# Tuning a minibinder against a molybdopterin synthase sulfur carrier subunit

The target is the molybdopterin synthase sulfur carrier subunit from an Acidobacteriota bacterium.

Target sequence: MVTVRLFASLREAAGQADIELAWDSVASSRELFEELTRRFPALERFRPVTLVAVNEVCGNWQTPVSPGDRVAFFPPVSGGRV

Starting binder: SKEAELKRLLEKLEKVVKRVLGKSPDEEFKEYAMGAVRTLRKSKDKELIKRFVKQLYDQFNYIKDEFDEDDEDLKELMKIFKKLFKILD

The predicted pose of the binder on its target:
């Protein structure tokens, strides 16, 4: 189980702030975001401008995500893509 | 050391961000900014920290016109960002 926090425009695009995924193996943050996009297609357009944190530590798209991890996605709130 | 100075600047960033946000009615932005500064404080990878700092700076720079141009907390915040960019260069 991985918990995901979406901020700002990602939250609006998914219609919810917190998502739990049945994630039973190690994967990249990119793979996790791709799975979210399959469930919430509106997230796709934000991928190039979104930053990721895993367990409150700055990460990137290669950062591994394991069961029990907390992942947060930080898009620009304003100005960056409007 | 550079690591010690970076840690001190990020601690100061969080404190000043809290003061600036205390003047903002935008709860969504407050949540975003507080989440970002907490993440920065726990991080050690300079390149990743730099990316988060830049994004956070861009957000504050975008909304700065919503503040009095003489706001002392906002002025301090912008000086902290400038120091962070220099040390993260």

Every structure and binding outcome here is a computed prediction, not a measurement.

## 1. E31V

E31V is expected to hurt badly, so the starting binder remains the working design. Glu31, on the binder's second helix, forms salt bridges with target Arg5 and Arg11 and rests against Phe7. With valine, no reliable pose emerges, probably because a short hydrocarbon offers those arginines no polar partner.

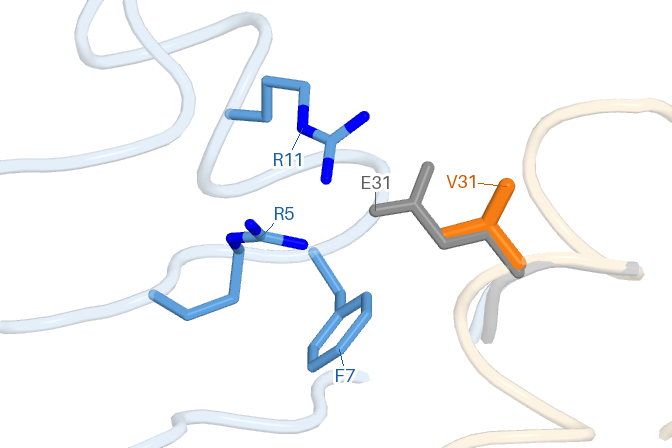
E31V overlaid on the earlier pose, with the old side chain gray, the new one orange and target Arg5, Phe7 and Arg11 blue. These views use one predicted model apiece and draw its polar contacts as dashes; the text goes by what most predictions agree on, which may be fewer bonds.

## 2. A36M

With A36M the modelled interface improves, and this becomes the working design. Both residues touch target Phe74 from helix 2, but the longer, flexible methionine plausibly covers the ring better. Binder Phe52 shifts from target Val52 to Ala53, while binder Glu28 and Phe29 lose contacts.

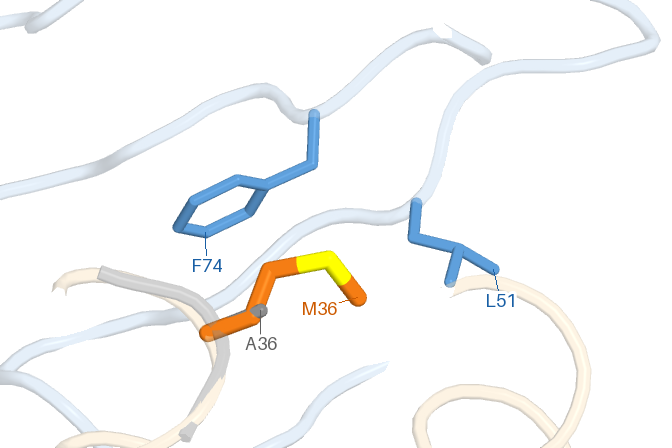
A36M with target Leu51 and Phe74.

## 3. E31W/R51V/Q55W

E31W/R51V/Q55W scores far below the working design and is dropped. No dependable pose is found. The binder gives up Glu31's salt bridges and, on helix 3, Gln55's hydrogen bonds to the backbone of target Phe74 and Pro75. Another hydrophobic residue at 31 is the obvious suspect, though the three effects cannot be separated.

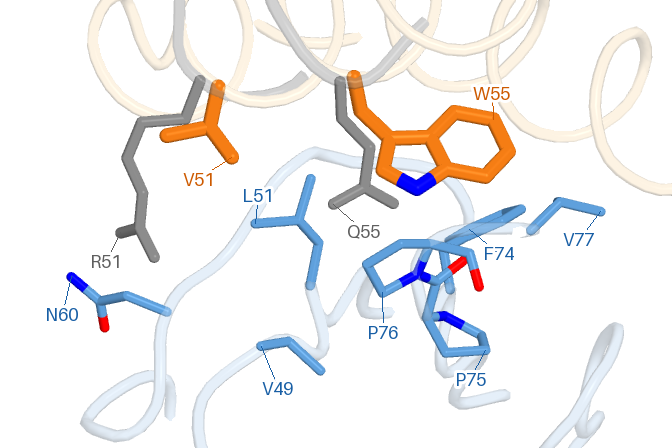
Q55W and R51V overlaid on the earlier pose, near target Leu51, Phe74 and Pro75.

## 4. Y32D

Y32D is a much poorer predicted binder, so the tyrosine stays. From helix 2 it reaches target Phe7, Phe74 and Val77 and hydrogen-bonds to the Pro75 backbone. Aspartate touches only Phe7 and Ala8 and pairs with Arg11, which binder Glu31 lets go. A salt bridge seems a poor trade for a ring spanning this hydrophobic patch.

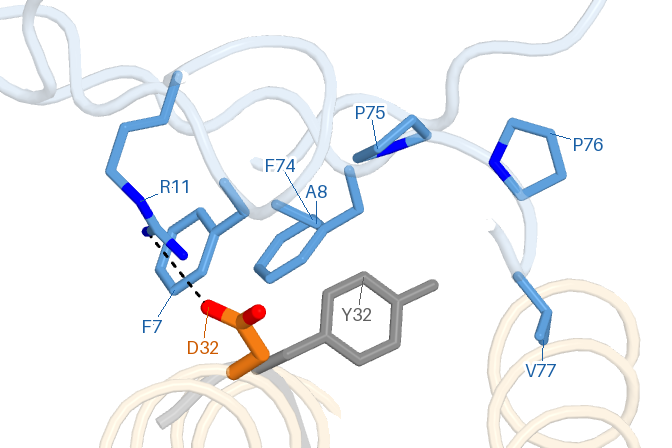
Y32D among target Phe7, Arg11, Phe74, Pro75 and Val77.

## 5. K7R/G35A/T39V

K7R/G35A/T39V is predicted to be advantageous, and all three mutations are carried forward. On helix 2, Gly35 only grazes target Phe74, whereas alanine meets both Phe7 and Phe74 and generally suits a helix better. Val39 keeps threonine's contacts with target Glu56, Val57 and Cys58 and adds Ala53 and Phe74. Binder residue 7 has no steady contact, so better hydrophobic packing is the likely explanation, although no mutation is tested alone.

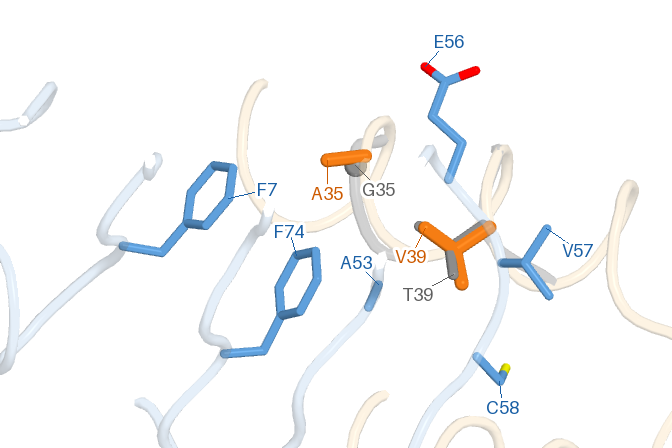
T39V and G35A against target Phe7, Ala53, Cys58 and Phe74.

## 6. K42R

K42R is predicted to be tolerated, with no gain, and is not kept. Either side chain lies along target Glu56 and forms a salt bridge with it, so the two positive residues appear interchangeable at this end of helix 2.

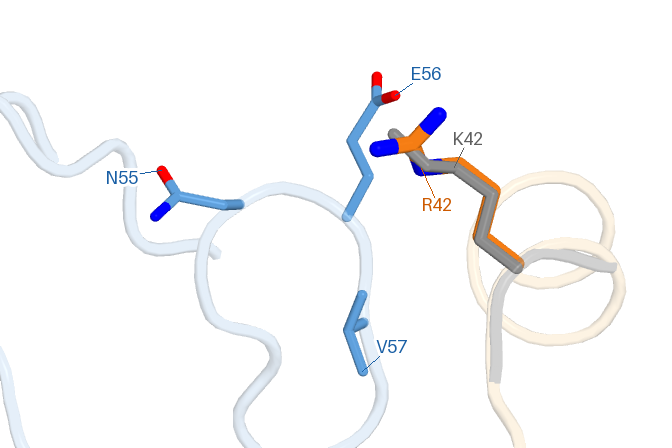
K42R beside target Asn55, Glu56 and Val57.

## 7. Y32R/V39I/L48V

The modelled interface deteriorates sharply with Y32R/V39I/L48V, and the variant is discarded. Arg32 loses tyrosine's contact with target Val77 and its bond to the Pro75 backbone. On helix 3, the shorter Val48 holds target Cys58 but no longer reaches Gly59 or Asn60. Ile39 keeps valine's partners, making the other two mutations likelier causes.

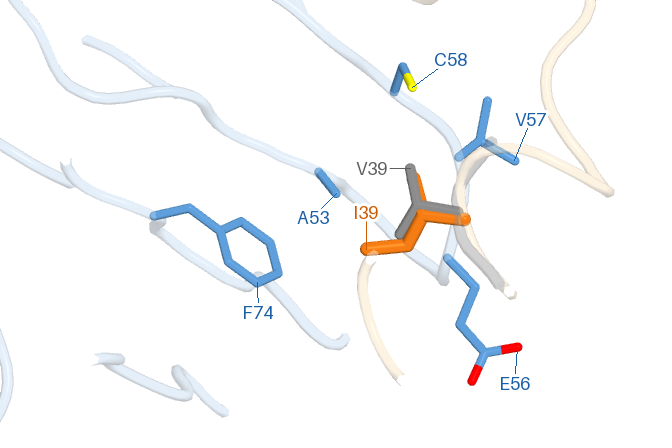
V39I with target Ala53, Glu56, Val57, Cys58 and Phe74.

## 8. Y62L

Y62L scores level with the working design, which keeps its tyrosine. That residue, on helix 3, touches target Ser78, while leucine finds no steady partner. This contact with the target's tail apparently contributes little.

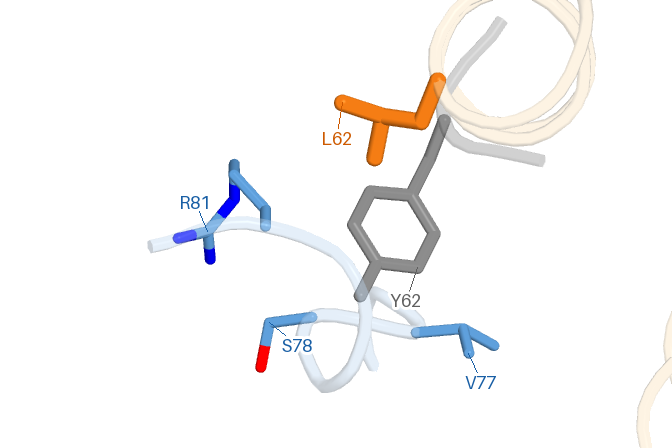
Y62L near target Val77, Ser78 and Arg81.

## 9. E72K

E72K is expected neither to help nor to hurt, and is left out. The mutation reverses a charge on binder helix 4, where neither side chain makes lasting contact with the target.

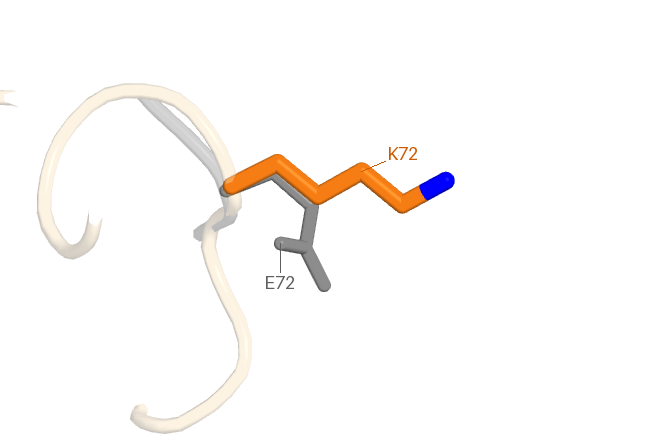
E72K, with no target residue close enough to draw.

## 10. M36V/R51V/Q55I

M36V/R51V/Q55I is a poorer predicted binder and is set aside. Val36 still touches target Phe74, though with a shorter side chain, and Val51 settles against target Leu51. Ile55 meets target Leu51 and Val77 but lacks glutamine's backbone bonds. Binder Tyr32 also loses its hold on target Pro75 and Val77, so the cost may partly come from disturbing a neighbor.

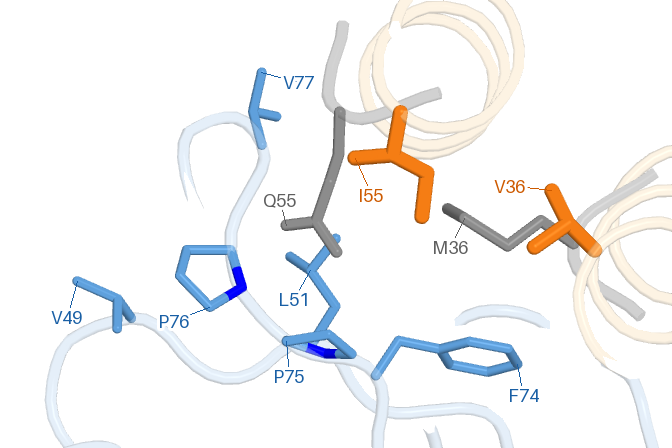
Q55I and M36V near target Leu51, Phe74, Pro75 and Val77.

## 11. E31I/I49V/F52Y

E31I/I49V/F52Y is predicted to be severely damaging and is rejected. It yields no trustworthy pose. Binder Ile49 only brushes target Cys58, but Phe52, on helix 3, sits among target Leu51, Ala53, Cys58 and Phe74, where a hydroxyl could be awkward. Still, a hydrophobic residue at 31 might account for the result alone, as in variant 1.

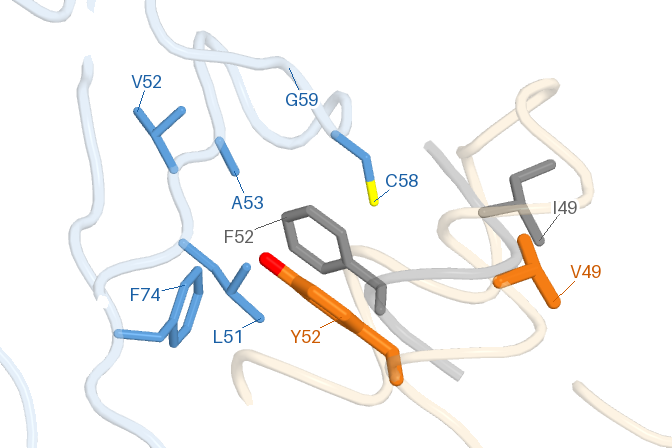
F52Y and I49V near target Leu51, Ala53, Cys58 and Phe74.

## 12. E28Q/A35L/R51Y

E28Q/A35L/R51Y scores far below the working design and goes no further. Gln28 removes a like-charge pairing with target Glu12, Tyr51 leans on target Leu51, and Leu35 adds target Glu56 to alanine's contacts. These look harmless, yet binder Tyr32 loses target Pro75 and Val77, and binder Phe52 loses Ala53. Leucine may be too bulky at 35, nudging the helices out of place.

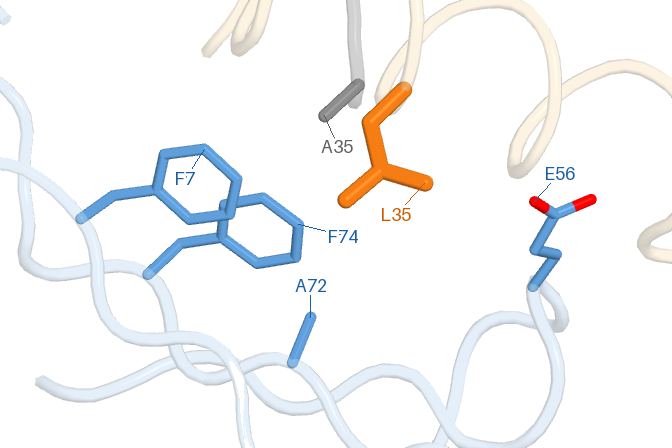
A35L with target Phe7, Glu56, Ala72 and Phe74.

## 13. Y32R/R51K/Q55F

Y32R/R51K/Q55F is expected to hurt, leaving the working design unchanged. Arg32 retains only target Phe7 and Ala8. Phe55 trades backbone bonds for nonpolar contact with target Leu51, Phe74, Pro75 and Pro76, and Lys51 stays marginal, like the arginine before it. Losing the tyrosine is again the likeliest cause.

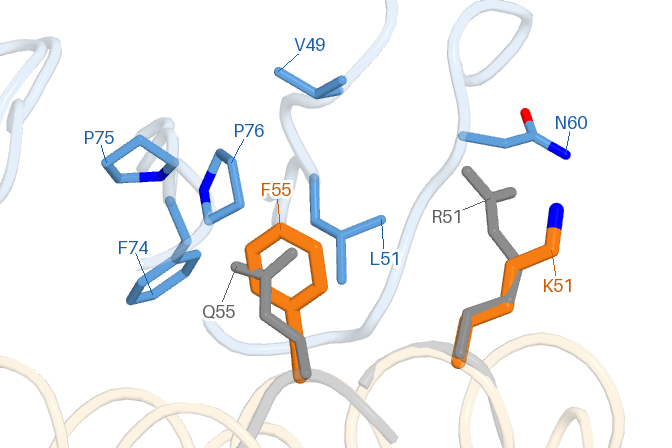
Q55F and R51K near target Leu51, Phe74, Pro75 and Pro76.

## 14. R51K/Q59A/D65G

R51K/Q59A/D65G is a better predicted binder and becomes the working design. On helix 3, Ala59 keeps contact with target Val77 but gives up glutamine's bond to that backbone and its contact with Pro76. Lys51 hardly reaches the target, and residue 65 has no steady partner. Binder Tyr62 now touches Val77, perhaps because alanine leaves room, but the contacts do not clearly explain the gain.

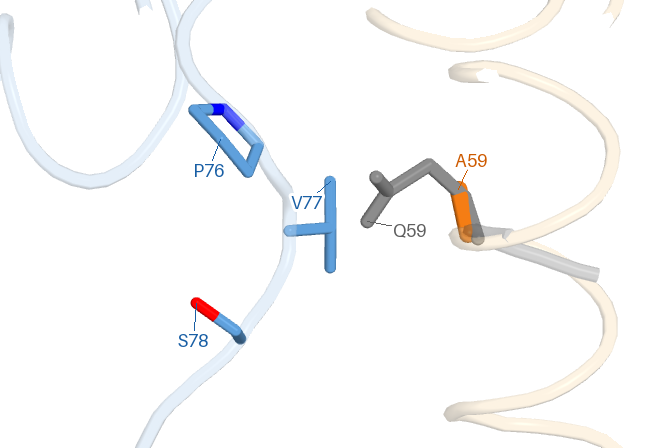
Q59A beside target Pro76, Val77 and Ser78.

## 15. Q55M

The modelled interface holds steady with Q55M, which is not adopted. Methionine cannot make glutamine's bonds to the backbone of target Phe74 and Pro75, but it lies against both residues, plus Leu51 and Pro76. Nonpolar contact seems able to replace those bonds.

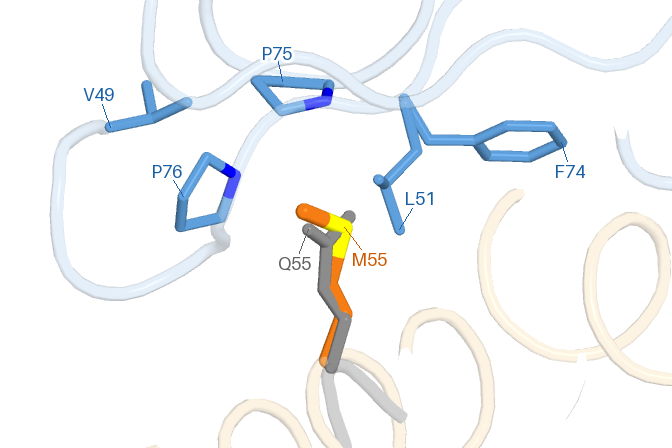
Q55M among target Leu51, Phe74, Pro75 and Pro76.

## 16. Q55R

Q55R also scores about even with the working design, so glutamine remains. Arginine hydrogen-bonds to the backbone of target Val49 and Phe74 and runs along Leu51, Pro75 and Pro76. The site appears to accept long, flexible side chains of quite different polarity.

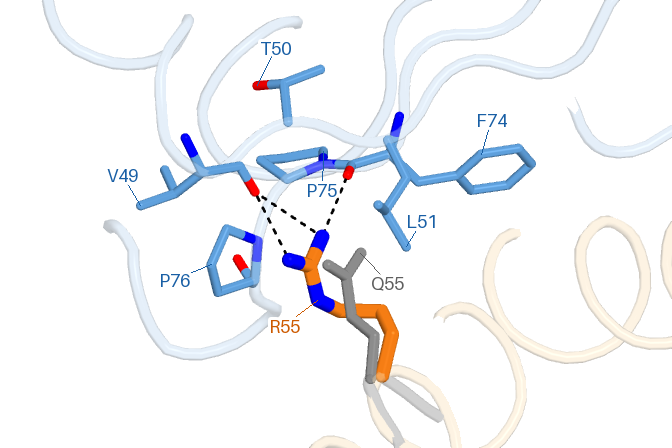
Q55R with target Val49, Leu51, Phe74, Pro75 and Pro76.

## 17. Y32E/R38S/A59T

With Y32E/R38S/A59T the modelled interface deteriorates greatly, and none of the mutations is kept. Glu32 touches target Phe7 and Phe74 but loses Ala8, Val77 and the Pro75 bond. Ser38 gives up arginine's salt bridge with target Glu56, while Thr59 still meets Val77. Another charge in the tyrosine's place is probably costly, and the lost bridge may add to that.

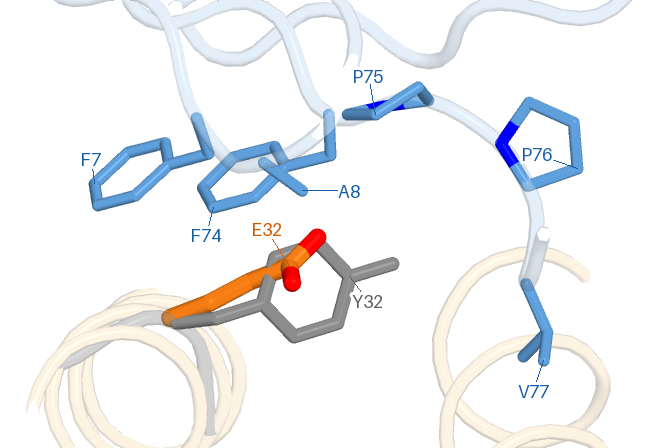
Y32E among target Phe7, Ala8, Phe74, Pro75 and Val77.

## 18. E31Q

E31Q is predicted to be tolerated but brings no advantage, so glutamate stays. Glutamine replaces both salt bridges and the contact with target Phe7 with a hydrogen bond to target Arg5. Set against variant 1, this suggests that position 31 needs a polar partner for arginine more than a negative charge.

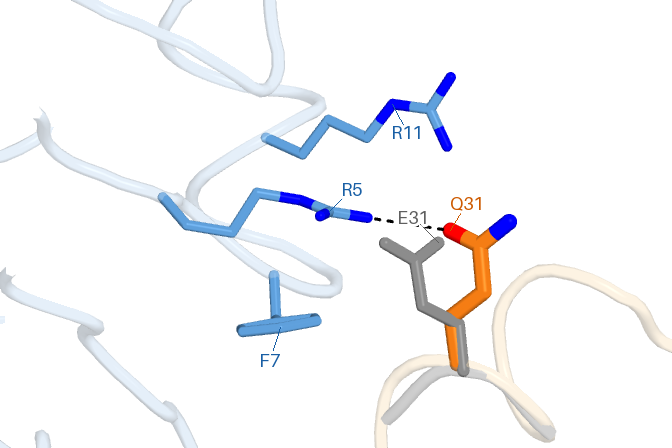
E31Q facing target Arg5, Phe7 and Arg11.

## 19. K2R/M78F/F85L

K2R/M78F/F85L is neither a better nor a poorer predicted binder, and is not carried forward. These positions, on binder helices 1 and 4, have no steady target contact before or after mutation.

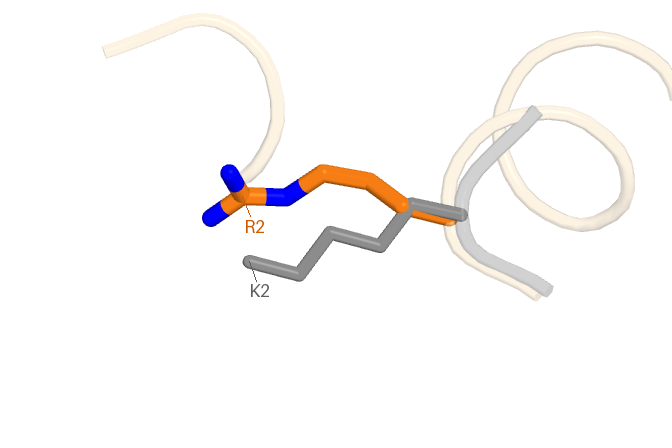
K2R, with no target residue within drawing range.

## What this target wants

The best design is variant 14, which carries K7R/G35A/A36M/T39V/R51K/Q59A/D65G. It scores far above the starting binder, and its interface is modelled with confidence.

Final binder: SKEAELRRLLEKLEKVVKRVLGKSPDEEFKEYAMAMVRVLRKSKDKELIKKFVKQLYDAFNYIKGEFDEDDEDLKELMKIFKKLFKILD

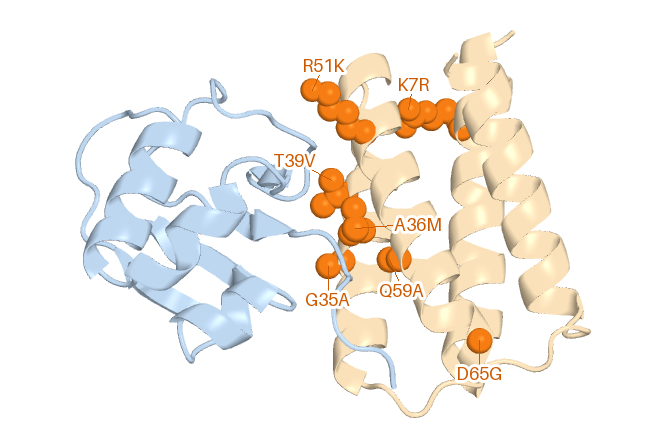
The final complex, with the target pale blue, the binder pale orange and side chains changed from the start as orange spheres.

The predictions favor a snug hydrophobic face around target Phe7 and Phe74, supplied by binder helices 2 and 3. Tyr32 appears central, combining a broad ring with a hydrogen bond to the target's Pro75 backbone. Around it, the binder uses a small alanine at 35, methionine at 36, valine at 39, leucine at 48 and phenylalanine at 52. Of these, only Met36 shows its benefit in isolation.

Beside that patch, the predictions favor glutamate or glutamine at binder position 31, facing target Arg5. Target Glu56 pairs with binder Arg38 and with lysine or arginine at 42. Binder position 55 accepts glutamine, methionine or arginine, alanine suffices at 59, and Tyr62 seems replaceable.

The main things to avoid are a hydrophobic residue at 31 and a charged one at 32. Extra bulk at 35 and shorter side chains at 36, 38 or 48 are also suspect, though they appear only in combinations. Mutations confined to helices 1 and 4, away from the target, make no predicted difference.